# Fitting a minibinder to a coral sulfotransferase domain

A binder at this site has to cover oily side chains on helices and strands while accommodating the acids and amides beside them. The target is a sulfotransferase domain-containing protein from stony corals (Scleractinia), and the binder has 65 residues. All structures and binding effects here are computed, not measured.

Target sequence: MIINFQTRHNDVFVVTYPKSGTTWISEILWQVYNNGAESTKMIFDRVSFLERDRADVTTLPSPRLLHSHLTHDVIPQGEGDDERCKYIYIARNPKDLAVSFYEFMKEHGSLAGYNGPWEFFARLFATGKGEFYFCMNVSYGHWSDHVLGWWRHRDDPNVLFLKYEDLIKVRL

Starting binder: MTLKERFDSLSDDDKELARNVLPMMMKLIKKTPEFKAIKSPEGKQQVEDILMLIIIIIRKFVFHN

Here is the predicted structure of the unmutated complex.
Amino acid sequence: MIINFQTRHNDVFVVTYPKSGTTWISEILWQVYNNGAESTKMIFDRVSFLERDRADVTTLPSPRLLHSHLTHDVIPQGEGDDERCKYIYIARNPKDLAVSFYEFMKEHGSLAGYNGPWEFFARLFATGKGEFYFCMNVSYGHWSDHVLGWWRHRDDPNVLFLKYEDLIKVRL
Amino acid sequence: MTLKERFDSLSDDDKELARNVLPMMMKLIKKTPEFKAIKSPEGKQQVEDILMLIIIIIRKFVFHN
């Protein structure tokens, strides 16, 4: 589906592991392009979710602001030397991510009846066992592999690597 | 470094961006449980300072090659 998606040189992707709670980075991106404008559209109608809306994305005028959960190895990248688009990757602490994902899946009944302690769920999630409970059509893999894959490219000029905790951390 | 010192060091374009974008983003951030959990005025100011820096970092990243 996504591998043959044609990028444009001025595309910008916001990339996260699923359920990272980082839609405000997408909001910042949109605001930077729109100079503080207000909008009634939902964020993923303004920063399009590639995996969900691929057909609609192909018709958008440039520049395209996009959101994705793909790994660095899989995310669409430019063909040829002069067509490199930009990626903003947001990493989040794995334990905080596991808490958010656990609550979401529990609320929506996707834990496959799991009702045990959160600590055991977190261990399952950290080892990749969480994929077992979710039966997702698109496997995002273990979050550490996802983050490390993007981390290895943090010094690429078309990659901006940000840590979520640095964005909301309180210091005295 | 104070917010004023950070602002004064920006280019004219970056100052205009910060003036327009930062207030909008602060409106959104103030609604989040994470921001509401911050008790000290200094911590809240740190969030605003960090947000301003991230706005500028993203702008420079997307508009500079």

Mutations and numbered positions always belong to the binder. Each variant is made from the baseline, the best design so far, and compared with it.

## Helices 2 and 4 across the site

In which direction do L to D at position 28, I to M at 58 and N to D at 65 push predicted binding? Steeply downward. Position 28 loses its contact with target E27, and position 65 its faint one with target K86, while methionine keeps isoleucine's partners. Repulsion between the new aspartate and target E27 is plausible, but no mutation is isolated.

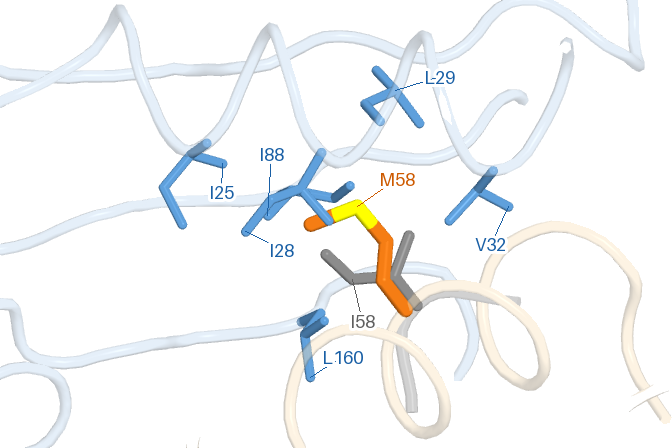
I to M at position 58 (old side chain gray, new orange), with target I28, L29 and I88 in blue. Dashes in these pictures mark polar contacts in a single prediction; only those that persist from model to model count as bonds in the text.

Does predicted binding rise after V to I at position 62? No, it stays about flat. The larger side chain on helix 4 keeps target V12 and Y33 and adds target L29. Binder I58 loses that same leucine, so the change may merely redistribute packing.

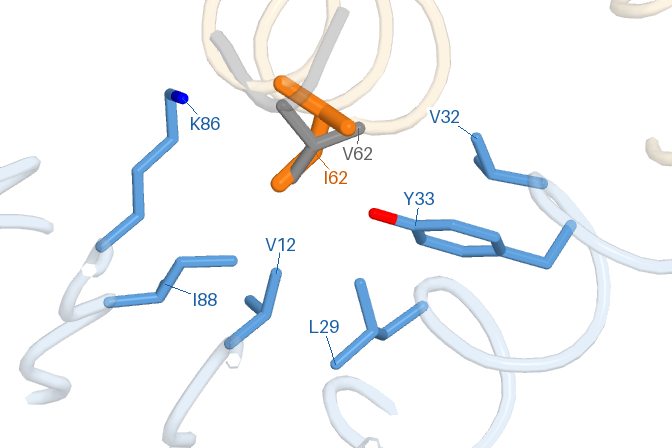
V to I at position 62, with target V12, L29 and Y33.

Which direction does computed binding move with V to T at position 21? Downward. On helix 2, valine lies against target Q31 and N35, whereas threonine keeps only Q31. The two are similar in shape, which suggests that a hydroxyl is poorly accommodated where a methyl group otherwise sits.

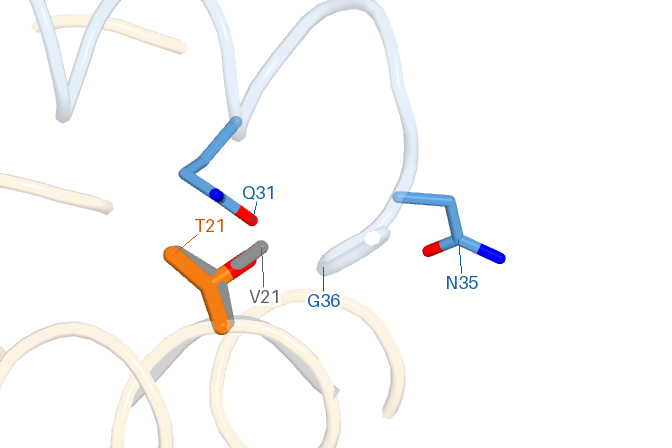
V to T at position 21, with target Q31, N35 and G36.

In which direction does I to L at position 54 push predicted binding? Upward, and this variant becomes the baseline. Isoleucine meets only target L167, while leucine also reaches target I25 and I28. Moving the branch farther from the backbone of helix 4 probably fills this hydrophobic space better. A salt bridge also forms between binder K27 and target E38, but it appears in the position 62 variant too, without benefit.

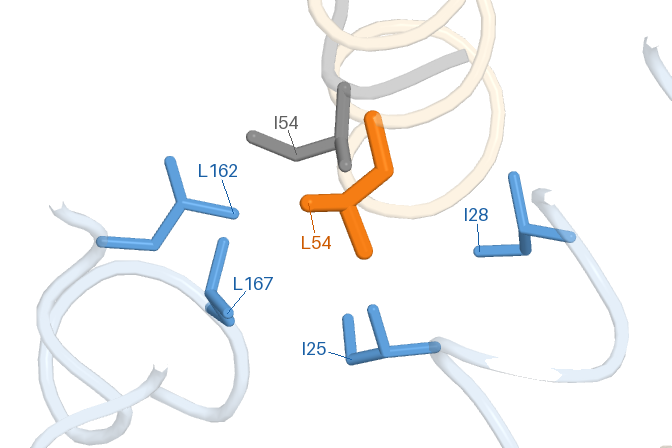
I to L at position 54, with target I25, I28 and L167.

Does modelled binding rise after V to L at position 21, L to M at 54 and I to L at 58? No, it falls sharply. Position 21 adds target V32, position 54 trades target I25 for L162, and position 58 keeps its partners. Binder N20 loses its hydrogen bond to target N35. All three side chains stay hydrophobic, so shape seems to matter, though the blame cannot be divided.

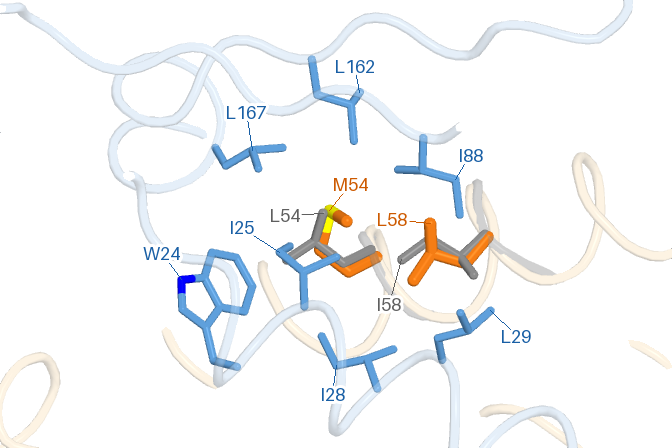
I to L at position 58 and L to M at 54, with target I25, I28, L29 and L167.

## The borders of the hydrophobic patch

Which direction does predicted binding move with R to K at position 6, R to I at 59 and H to N at 64? Upward, and all three mutations join the baseline. Positions 6 and 64 make no lasting target contact before or after. Position 59 rests on target V32 in both forms, and isoleucine may suit that nonpolar neighbour better than charged arginine does, although it is not tested alone.

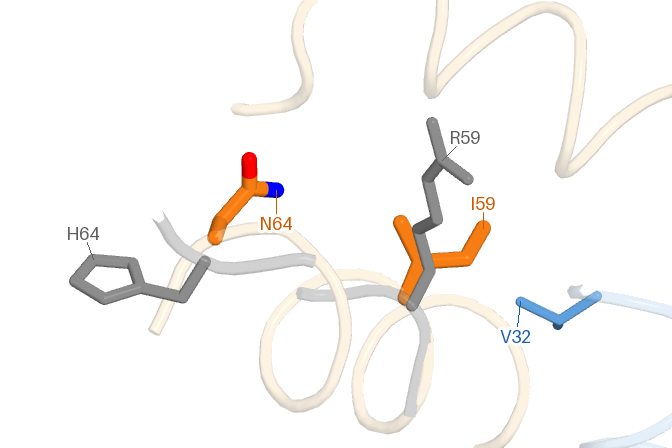
R to I at position 59 and H to N at 64, with target V32.

In which direction does V to I at position 47 push computed binding? Nowhere; it stays roughly put. Neither side chain holds a target contact from this part of helix 4, so the extra carbon apparently has nothing to cover.

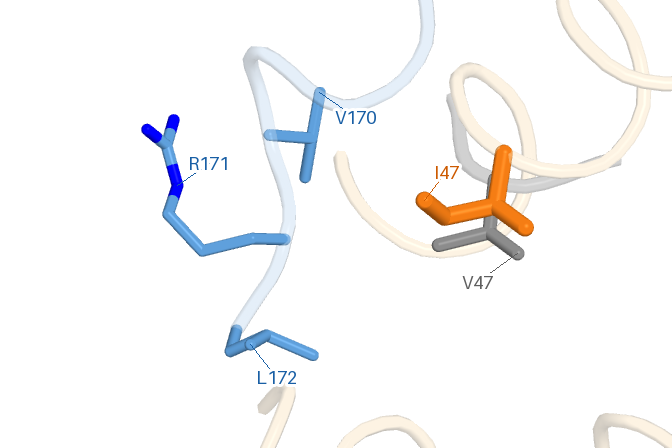
V to I at position 47, with target V170, R171 and L172.

Does predicted binding rise after L to N at position 17? No, it stays about level. Leucine, on helix 2, touches target V32 and N35. Asparagine gives up N35 but stays against V32 and hydrogen bonds to its backbone, which may offset the lost packing.

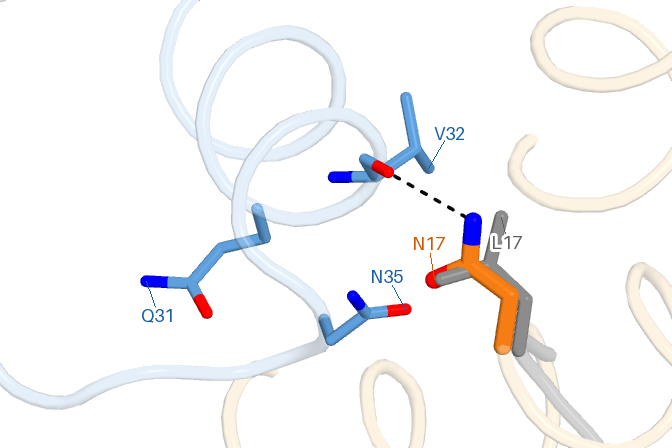
L to N at position 17, with target Q31, V32 and N35.

Which direction does modelled binding move with I to Y at position 55, F to W at 63 and N to Q at 65? Downward. Tyrosine presses on target I28 and V32, which isoleucine only grazes. Tryptophan keeps target V32 and Y33, and position 65 loses a faint contact with target P157. Binder L17 loses its packing and N20 its hydrogen bond, so the added bulk may disturb helix 2.

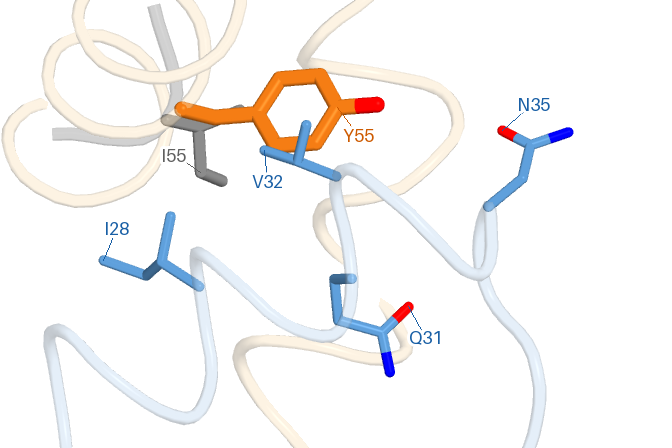
I to Y at position 55, with target I28, Q31 and V32.

## Helix 2 beside target W24

In which direction does I to R at position 29 push predicted binding? Far downward. Isoleucine leans on target W24, but arginine finds no stable partner, and the binder shifts, losing its hydrogen bond to target N35. A long, charged side chain seems ill suited to this spot.

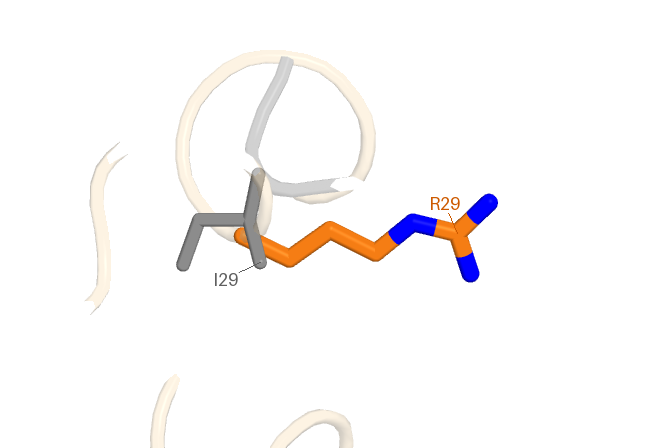
I to R at position 29, with the earlier binder overlaid on the variant's pose.

Does computed binding rise after V to D at position 21, M to H at 25 and I to N at 29? No, it falls steeply. In the baseline these residues together cover target W24, E27, I28, Q31 and V32. The variant cannot be placed reliably, so its contacts are unknown, but making this face polar probably removes much of its reason to leave water.

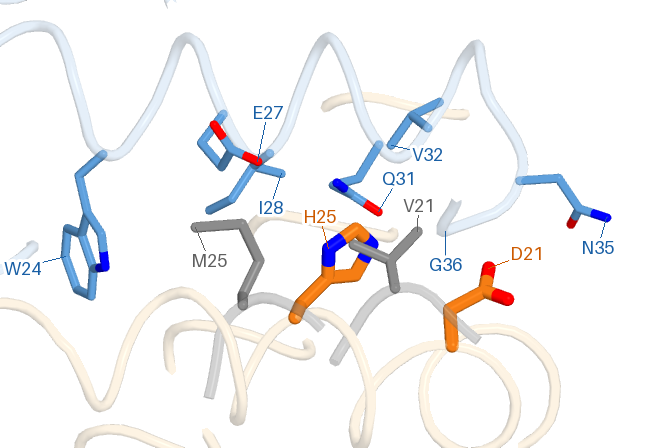
M to H at position 25 and V to D at 21, with target W24, E27, Q31 and V32.

## The target's strands around binder F61

Which direction does predicted binding move with K to R at position 27, I to V at 55 and F to Y at 61? Downward. Arginine loses lysine's salt bridge to target E38, and valine settles against target I28. Tyrosine keeps phenylalanine's partners and adds hydrogen bonds to the target backbone at Y87 and N158 through L160. Those bonds may not repay the cost of burying a hydroxyl, but the other mutations could equally be responsible.

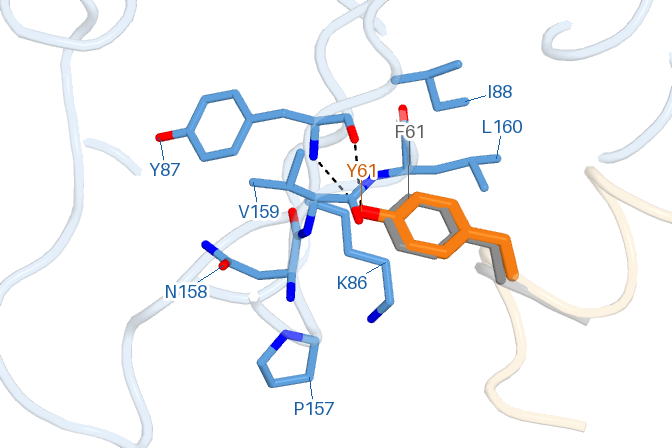
F to Y at position 61, with target Y87, N158, V159 and L160.

In which direction do L to N at position 28, L to W at 51 and F to M at 61 push modelled binding? Sharply downward. Position 28 leaves target W24 and E27 for hydrogen bonds with target Q31, G36 and A37. Tryptophan reaches target W24, I28, L167 and I168, where leucine only brushes I28, and methionine loses target Y87 and I88. The binder shifts, so the new contacts may reflect a poorer overall fit.

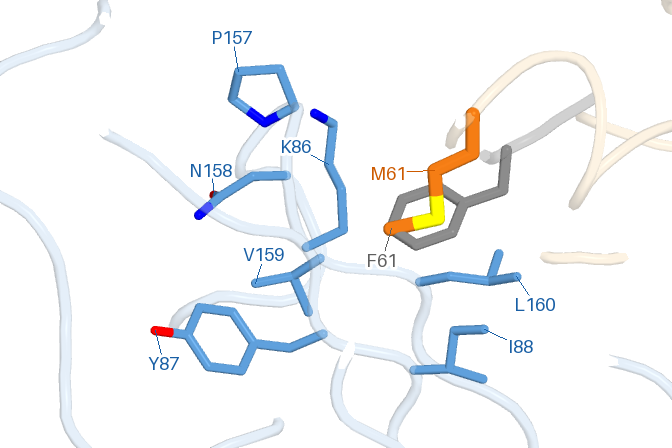
F to M at position 61, with target K86, Y87, I88 and L160.

## The rim and outer surface

Does predicted binding rise after I to V at position 38? No, it stays essentially flat. This loop isoleucine only skims target L172, and valine makes no lasting contact, so there seems little to lose.

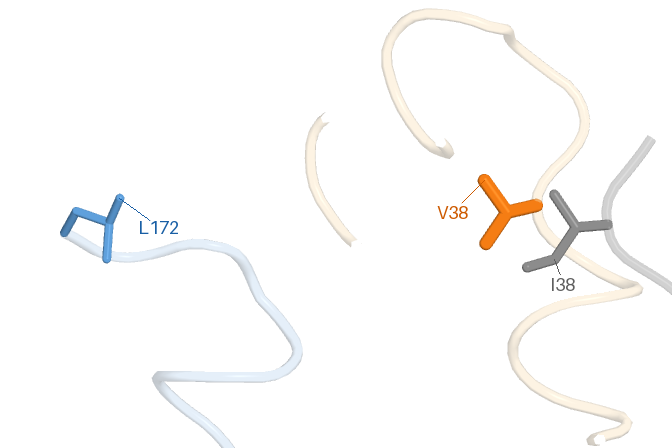
I to V at position 38, with target L172.

Which direction does computed binding move with V to E at position 47? Nowhere; it stays about flat. Like valine and isoleucine here, glutamate has no regular target partner, and its charge can presumably remain in water.

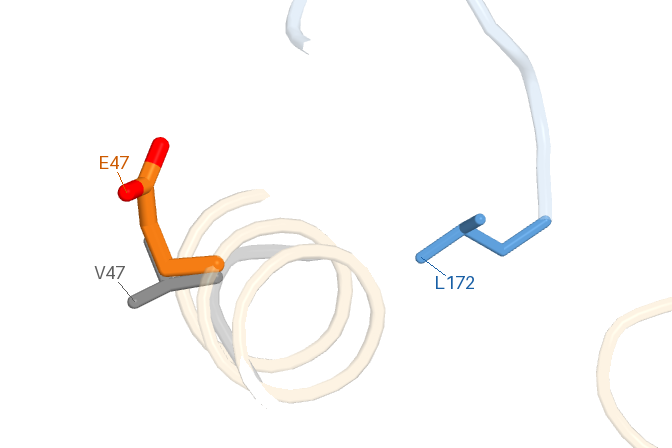
V to E at position 47, with target L172.

In which direction do D to E at position 8, P to K at 23 and V to S at 62 push predicted binding? Nowhere to speak of. Positions 8 and 23 stay off the target, while serine keeps target Y33 and loses V12. Together with the earlier isoleucine variant, this suggests that position 62 is tolerant.

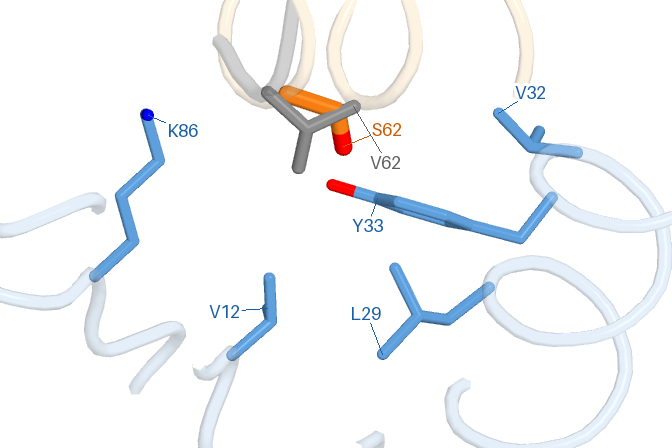
V to S at position 62, with target V12 and Y33.

## The central contact face

Does modelled binding rise after L to I at position 28? No, it stays much the same. The side chain keeps target E27 but leaves target W24, as do binder M25, I29 and T32. Binder L51 and L54 take up contact with that tryptophan, perhaps compensating. Arginine's cost at position 29 therefore probably involves more than a lost contact.

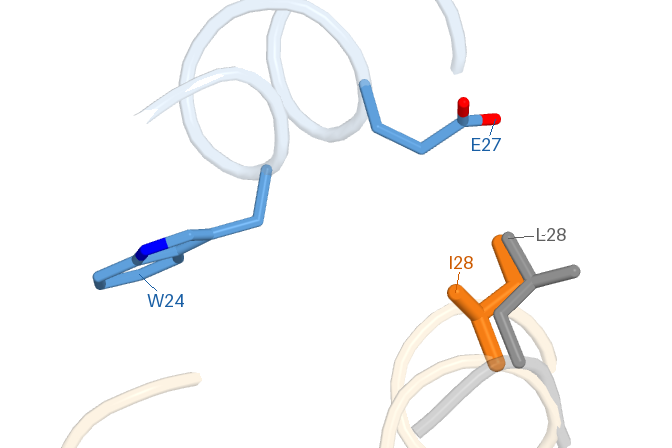
L to I at position 28, with target W24 and E27.

Which direction does predicted binding move with V to K at position 21, L to I at 54 and F to I at 61? Far downward. No dependable bound arrangement emerges, so only the old contacts offer clues. The variant puts a charge where valine meets target Q31 and V32, reverses the favorable mutation beside target I25 and I28, and removes the ring lying on the target's strands. Each may contribute.

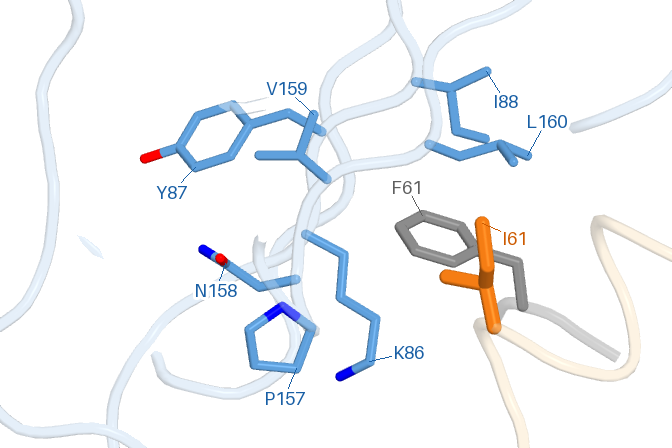
F to I at position 61, with target Y87, I88 and L160.

## The whole interface

The best design carries I to L at position 54, R to K at 6, R to I at 59 and H to N at 64. Its predicted binding is far better than the starting binder's, and its interface is modelled with confidence.

Final binder: MTLKEKFDSLSDDDKELARNVLPMMMKLIKKTPEFKAIKSPEGKQQVEDILMLLIIIIIKFVFNN

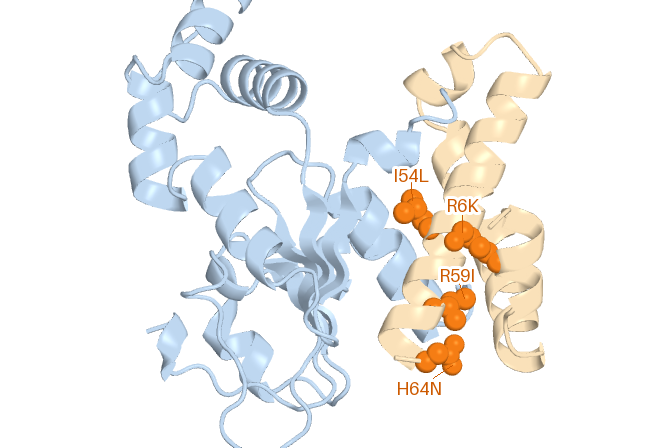
The final complex, with the target pale blue, the binder pale orange and side chains that differ from the start as orange spheres.

The predictions favor a closely fitted hydrophobic face on helices 2 and 4. Single mutations give the clearest preferences: leucine over isoleucine at position 54, reaching target I25, I28 and L167; valine over threonine at position 21; and isoleucine over arginine at position 29, beside target W24. Grouped mutations suggest, less firmly, methionine at position 25, isoleucine at 58 and 59, and phenylalanine at 61 against the strands. Position 28 accepts leucine or isoleucine, and positions 17, 38, 47 and 62 tolerate the changes tried.

The predictions argue against polar or charged side chains at positions 21, 25, 28 and 29, and, more tentatively, against large aromatics at 51 and 55, even when they add contacts.